The target is prefoldin subunit 4 from Dikarya: MLSKRMLSREEEAQIGEEKEKEKEDLEEISAELELADEDDKVPYRIGDSFFSLPVSEVQELLSSSVERINGNVESLGEKLSGLRDEMRELKAALYGRFGRSINLEA

The starting nanobody, numbered sequentially along its chain, is: EVQLVESGGGLVQPGGSLRLSCVGSGRTFPFYNIGWYRQAPGQEPEFLARITIVGTITYADSVKGRFTISRDLAKSTVYLQMDYLKPEDTAVYYCNAAMRRRGNEAWGQGTQVTVSS

Folding the sequences together gives this model.
């Protein structure tokens, strides 16, 4: 019989604060990128690597991440698993869509 | 909040070289424009070099050709390579992280560089 570990109130509050900070950071980055040309390349971390991507594509990736944070009303564990799967798919799509234009700085 | 820590300062003879490091923290650090400044006692701060988020580099005329700014994103670090150092380069060196938006600015605590015989 598997027992589930319940988070303490302190742990839940800390996780909530971390998610709000992450959202604030992503929104801050998006606002800064509004001042750059859409075709300029900026570094973006995917997994353990940095990719040089157009500002417009980074904005789409940031928007997707914010939406996932906003829509997470379930277990954080389930959302983290979904983020890993989505990152894998996005990484594959980015290689397929921008392989020749992606600058691998890492 | 971005936090910055400079290192690499010290005592060096005229004509020598030093490499300063500015290590940044936080997931937003790669999206800051990073600059180097210096301040000698009793003087106003002097801009030296900047690298933007898209990689555009600017140098002050006073150091162009002697100083080189670079970054290593994997290490969250921006460097200032200083060659052919002169006694007038003696100062506290600061790194600065800024976004174009006002109010998003951070400074390190500084690292002392002393060029003396």
């Amino acid at each position: 019989m598997l027992s589930k570990r319940m988070l303490s109130r302190e742990e839940e509050a800390q996780i909530g604060e971390e998610k709000e900070k992450e959202k604030e950071d992503l929104e801050e980055i998006s606002a800064e990128l509004e001042l750059a040309d859409e075709d300029d390349k900026v570094p973006y971390r995917i997994g353990d690597s940095f990719f040089s991507l157009p500002v417009s594509e980074v904005q789409e990736l940031l928007s997707s991440s914010v939406e996932r944070i906003n829509g997470n009303v379930e277990s954080l564990g389930e959302k983290l698993s979904g983020l890993r799967d989505e990152m894998r798919e996005l990484k594959a799509a980015l290689y397929g869509r921008f392989g020749r234009s992606i600058n691998l700085e890492a | 909040e971005v936090q910055l820590v400079e290192s690499g300062g010290g005592l060096v003879q005229p004509g020598g070289s030093l490499r300063l490091s500015c290590v940044g923290s936080g997931r937003t650090f790669p999206f800051y424009n990073i600059g180097w400044y210096r301040q000698a006692p009793g003087q106003e701060p002097e801009f030296l070099a900047r690298i933007t988020i898209v990689g555009t580099i600017t140098y002050a005329d006073s150091v162009k050709g002697r100083f080189t700014i670079s970054r290593d994103l994997a290490k969250s670090t921006v460097y200032l390579q200083m060659d052919y150092l002169k006694p007038e380069d003696t100062a506290v060196y600061y790194c600065n992280a800024a976004m174009r938006r006002r109010g998003n600015e951070a400074w390190g605590q500084g690292t002392q560089v002393t060029v003396s015989s």

All structures and binding outcomes here are computed predictions, and none has been measured in an experiment.

T58D+R101L changes the binder's Thr58, a CDR2 residue with no lasting target contact, and Arg101, which sits in CDR3 against the target's Ala31. Would this variant be a stronger or a weaker candidate than the starting design? Weaker, the prediction suggests. Leu101 still meets Ala31, Asp58 engages nothing, and the binder's Asn33 gains a hydrogen bond to target Glu32. Both substitutions make the binder more negative, which may suit this acidic target poorly.

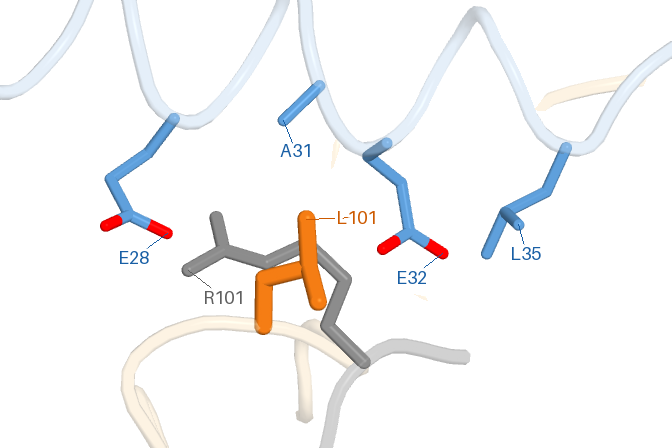
R101L near target Glu28, Ala31, Glu32 and Leu35, with the old side chain gray, the new one orange and the target's residues blue. These views use one predicted model apiece and draw its polar contacts as dashes; the description keeps to bonds found in a majority of the models.

Would T28Y, replacing a CDR1 threonine that rests on Asp25 and Ile29 of a target helix, leave the nanobody binding any differently? Yes, it is predicted to bind more weakly. The model cannot place this variant reliably, so there are no contacts to explain why. The starting design remains the current lead.

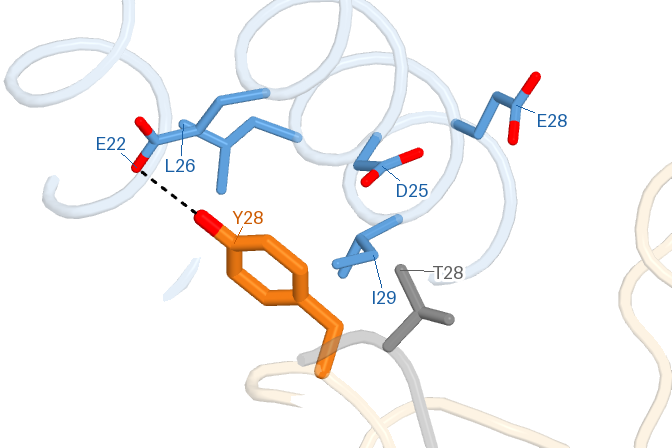
T28Y with target Glu22, Asp25, Leu26, Glu28 and Ile29.

M99L+N104K changes two CDR3 residues: Met99 lies against the target's Glu28 and Glu32, and Asn104 hydrogen-bonds to Glu28. How does the pair alter recognition? Predicted recognition improves, and this variant becomes the current lead. Leu99 also reaches the target's hydrophobic Ile29, while Lys104 forms a salt bridge with Glu28. Elsewhere, the binder's Phe31, Asn33 and Arg101 gain contacts, and Arg27 and Arg100 lose some. Better burial and better charge pairing could both contribute.

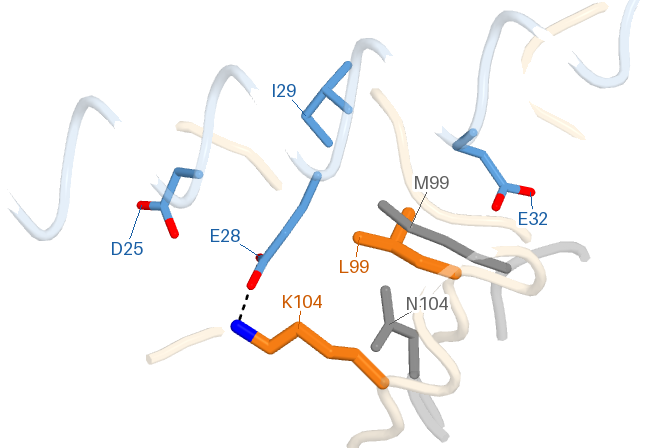
M99L+N104K with target Asp25, Glu28, Ile29 and Glu32.

N33K replaces the CDR1 asparagine that now hydrogen-bonds to the target's Glu32. Which binds more tightly, this variant or the current lead? The lead does, in the prediction. Lys33 finds no stable partner, and the binder's Arg102 loses touch with target Ala31. A nearby acid evidently does not guarantee a salt bridge, and the shorter amide probably fits the geometry better.

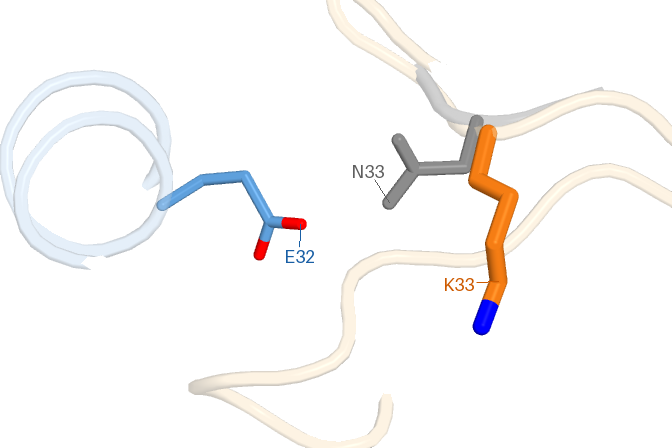
N33K beside target Glu32.

Would V54T, at a CDR2 valine touching Asp40 in a target loop, make a stronger or a weaker candidate? Neither; it is predicted to be about equivalent, and the lead stays. Thr54 only grazes the target's Ala36, Asp40, Lys41 and Val42. Threonine is close to valine in size, and its hydroxyl seems to add nothing useful.

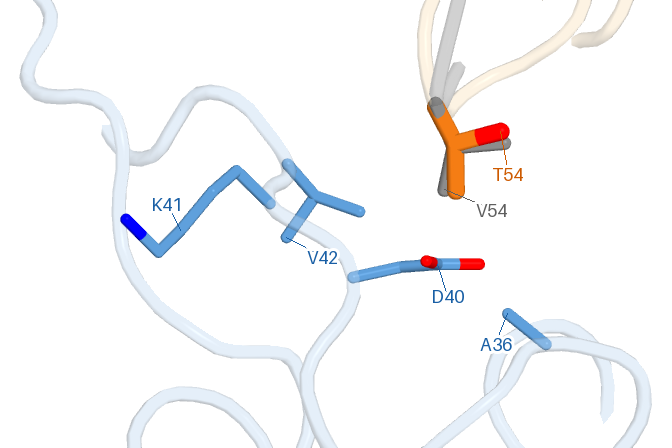
V54T with target Ala36, Asp40, Lys41 and Val42.

Would I53V, which shortens a CDR2 side chain nestled against the target's Leu33 and Val42, change binding? Yes, the model expects stronger binding, so this becomes the current lead. Val53 touches the same two residues, leaving the gain unexplained by contacts. Perhaps the smaller side chain settles more comfortably between the target's helix and strand.

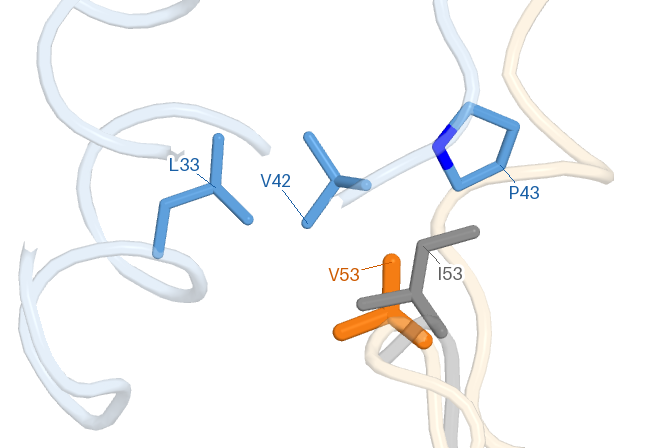
I53V with target Leu33, Val42 and Pro43.

R101N+K104R returns to CDR3. Arg101 touches the target's Ala31 and Leu35, makes a backbone hydrogen bond to Glu32 and pairs with Glu34, while Lys104 pairs with Glu28. How does recognition change? It worsens in the model. Asn101 keeps most contacts and hydrogen-bonds to Ala31's backbone, but gives up the salt bridge. Arg104 retains its bridge yet approaches the target's positive Lys21. That repulsion is a plausible cause, though the two substitutions cannot be separated.

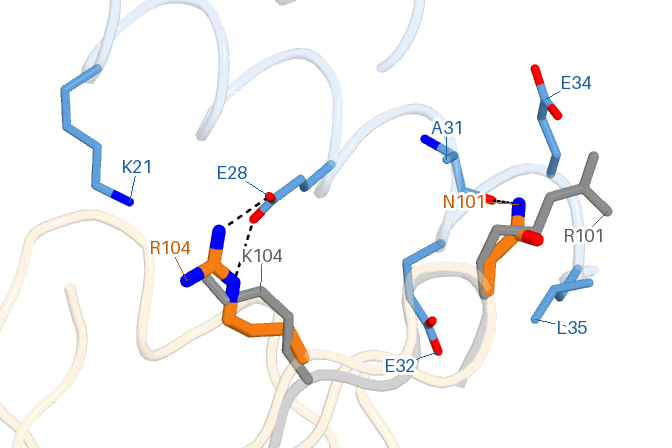
R101N+K104R with target Lys21, Glu28, Ala31, Glu32, Glu34 and Leu35.

V54F+R101K replaces the binder's Val54, which touches only target Asp40, and Arg101, with its helix contacts and bridge to Glu34. Which binds more tightly, this variant or the current lead? The variant is predicted to, and it takes over as lead. Phe54 spreads across the target's Leu33, Leu35, Ala36, Asp40, Val42 and Val55. Lys101 preserves arginine's contacts, and binder Arg27 gains a salt bridge to target Glu22. Filling a largely hydrophobic pocket is an attractive explanation, although neither substitution is tried alone.

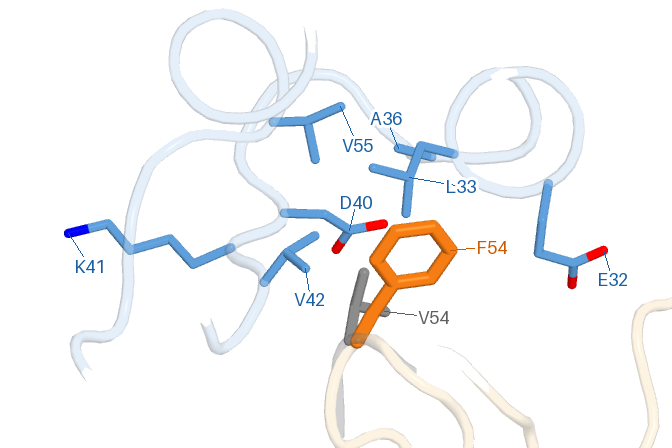
V54F with target Glu32, Leu33, Ala36, Asp40, Lys41, Val42 and Val55.

Would L99R, replacing the CDR3 leucine that lies against the target's Ile29 and Glu32, make a stronger or a weaker candidate? Much weaker, by prediction. No trustworthy bound arrangement emerges, so any reason is tentative. Despite the surrounding acids, a long, charged side chain may be hard to accommodate beside Ile29.

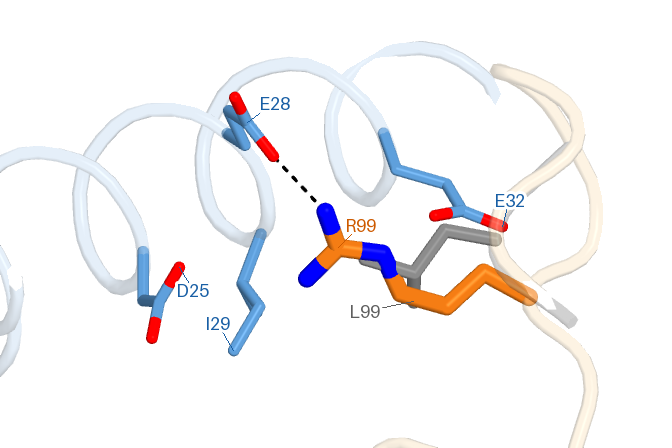
L99R with target Asp25, Glu28, Ile29 and Glu32.

R27K+A98N replaces CDR1's Arg27, which forms a salt bridge with the target's Glu22, and CDR3's Ala98, which has no regular target partner. Would binding differ from the current lead's? No, essentially no difference is predicted, and the lead is kept. Neither new residue holds on to the target, which suggests that the Glu22 bridge contributes little.

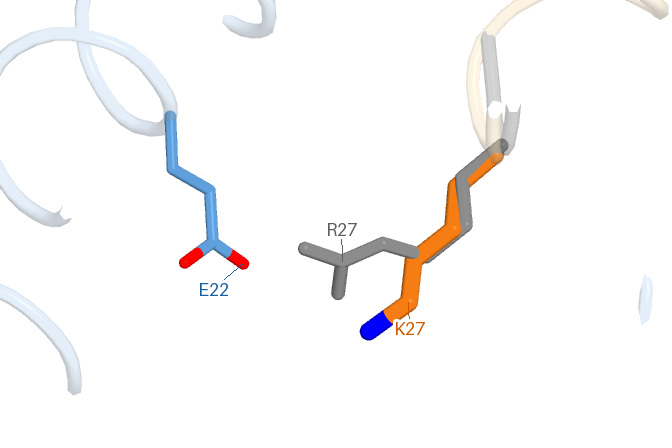
R27K beside target Glu22.

How does K101A alter recognition, given that the binder's Lys101 pairs with target Glu34 and also contacts Ala31, Glu32 and Leu35? Computed recognition is about unchanged. Ala101 still touches Ala31 and Leu35 and keeps the backbone hydrogen bond to Glu32. The Glu34 bridge disappears, as does binder Arg27's bridge to Glu22. Backbone placement seems to matter more here than charge, which also points toward Phe54 as the source of the earlier gain.

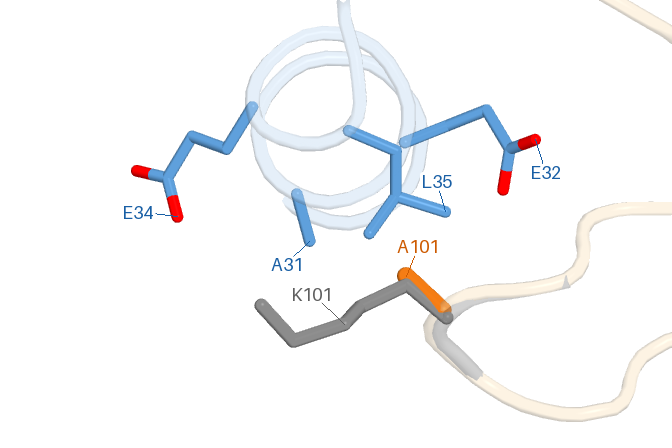
K101A with target Ala31, Glu32, Glu34 and Leu35.

P30A replaces a CDR1 proline that leans on Phe50 in a target strand. Which binds more tightly, this variant or the current lead? Neither; they look equivalent in the model, so proline stays. Ala30 still reaches Phe50, implying that a small nonpolar side chain is enough and the rigid ring is optional.

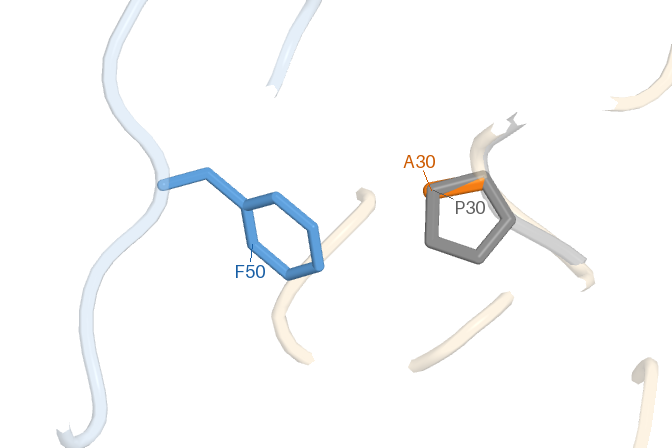
P30A beside target Phe50.

Would L99Y, putting a ring in place of the binder's leucine beside target Ile29 and Glu32, make a stronger or a weaker candidate? Neither, as predicted binding is about level. Tyr99 leaves Ile29 but lies against Glu28 and Glu32, hydrogen-bonding to Glu28. The binder's Phe31 trades target Val42 and Tyr44 for Leu33, and Arg27 switches from Glu22 to Asp25. The new polar contacts may offset the lost hydrophobic ones.

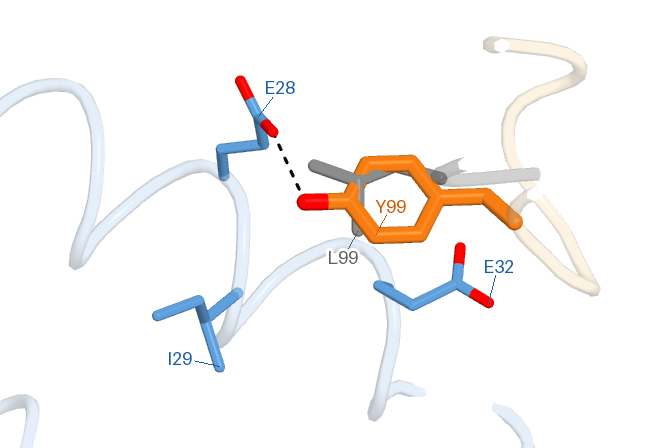
L99Y with target Glu28, Ile29 and Glu32.

Would L99W, replacing that same leucine against target Ile29 and Glu32, leave the nanobody binding any differently? Yes, far more weakly, the model predicts. Trp99 meets Glu28 and Glu32, but neither reaches Ile29 nor makes tyrosine's hydrogen bond. Binder Phe31 shifts as before, and Asn33 loses its bond to Glu32, though Val53 picks up target Val42. The bulkier ring probably disturbs its neighbours without enough compensation.

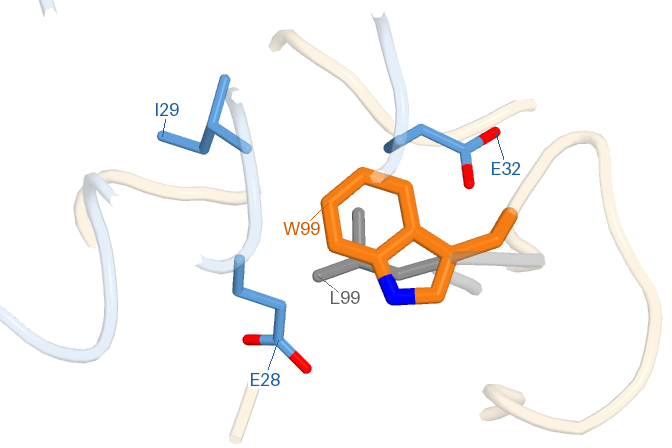
L99W with target Glu28, Ile29 and Glu32.

T28R+K104N changes the binder's Thr28, resting on target Asp25 and Ile29, and Lys104, now bridging to both Asp25 and Glu28. How does recognition fare? It is predicted to worsen sharply. Arg28 touches the target's Leu26 and Ile29 and pairs with Glu22, which binder Arg27 releases. Asn104 makes only a hydrogen bond to Glu28. Losing lysine's salt bridges is a likely cost, but Arg28 could share the blame.

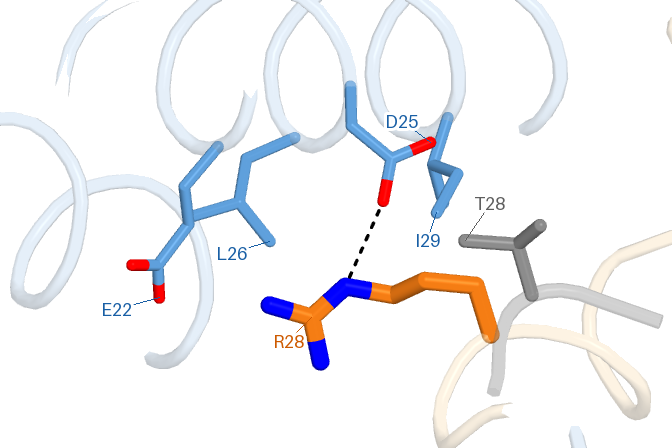
T28R with target Glu22, Asp25, Leu26 and Ile29.

T28Y+R100T replaces Thr28, with its contacts to target Asp25 and Ile29, and CDR3's Arg100, which touches Leu35 and holds Glu32 through a salt bridge and a backbone hydrogen bond. Which binds more tightly, this variant or the current lead? Neither; the predictions are similar. Tyr28 keeps threonine's partners, adds Leu26 and hydrogen-bonds to Glu22. Thr100 holds Glu32 through backbone and side-chain hydrogen bonds, and binder Phe31 reaches target Val58. Since T28Y alone fared worse in the starting design, its effect apparently depends on the surrounding sequence.

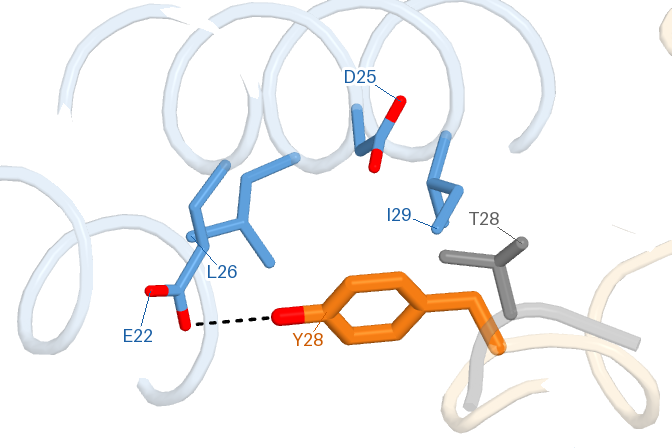
T28Y with target Glu22, Asp25, Leu26 and Ile29.

Would R100Y, replacing the binder arginine that grips target Glu32 and touches Leu35, make a stronger or a weaker candidate? Neither; the model finds it about equivalent. Tyr100 retains only the backbone hydrogen bond to Glu32, and binder Leu99 slips off target Ile29. As with Thr100, the backbone bond survives, so it may be this position's main contribution.

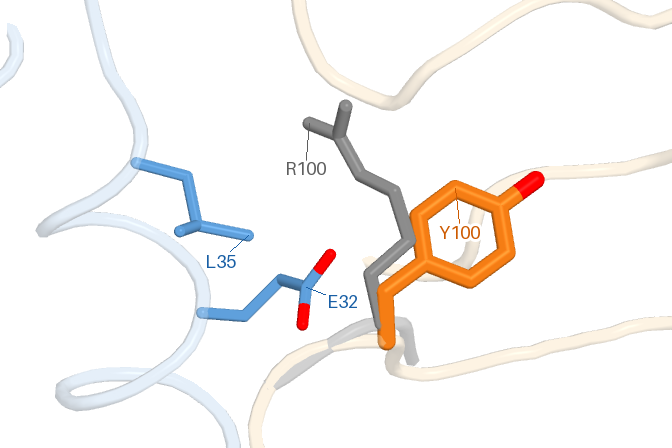
R100Y with target Glu32 and Leu35.

Would R27K alone, at the CDR1 arginine paired with target Glu22, change binding? No, predicted binding is essentially the same, and the lead is retained. Lys27 makes no lasting contact, reinforcing the idea that this bridge is dispensable and implying that A98N had little effect earlier.

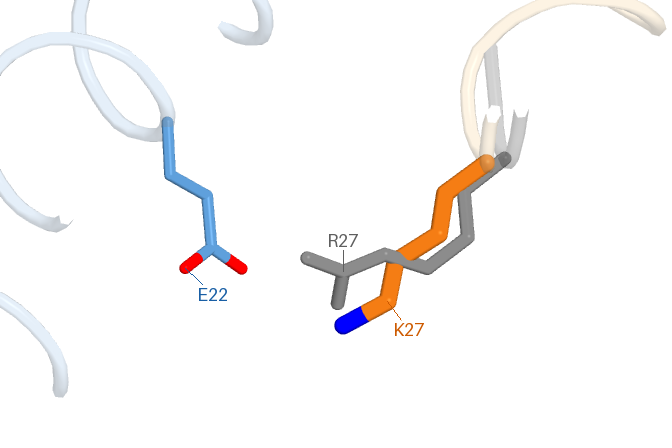
R27K beside target Glu22.

The best design overall carries I53V+V54F+M99L+R101K+N104K. It is predicted to bind far better than the starting nanobody, although confidence in its modelled interface is only moderate.

Its sequence is: EVQLVESGGGLVQPGGSLRLSCVGSGRTFPFYNIGWYRQAPGQEPEFLARITVFGTITYADSVKGRFTISRDLAKSTVYLQMDYLKPEDTAVYYCNAALRKRGKEAWGQGTQVTVSS

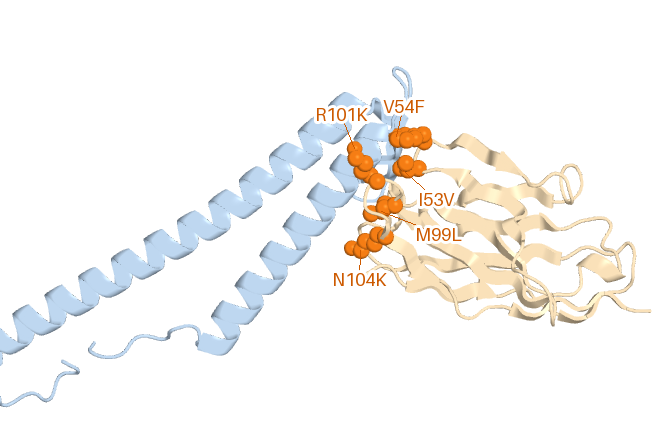
The whole final complex, with the target pale blue, the binder pale orange and side chains that differ from the start as orange spheres.

The predictions favor a binder that covers the target's hydrophobic patches and places charge selectively along its acidic helix. In CDR2, that means a compact valine at 53 against target Leu33 and, probably, a large aromatic at 54 in the pocket around Leu33, Leu35, Val42 and Val55. Binder Phe31 and framework Leu73, never varied, extend the coverage over the target's strands, while proline or alanine serves at 30.

Along the helix, the model favors leucine at binder position 99 beside target Ile29, with tyrosine tolerated. It also favors asparagine at 33 for target Glu32 and, judging from paired substitutions, lysine at 104 for Asp25 and Glu28. Binder positions 100 and 101 seem to work mainly through backbone bonds to Glu32, and their salt bridges, like Arg27's, look individually expendable. Threonine remains a safe choice at 28.

The predictions argue against arginine or tryptophan at 99, lysine at 33 and, less certainly, arginine or asparagine at 104. Even on so acidic a target, positive charge appears to help only where it fits and meets a partner.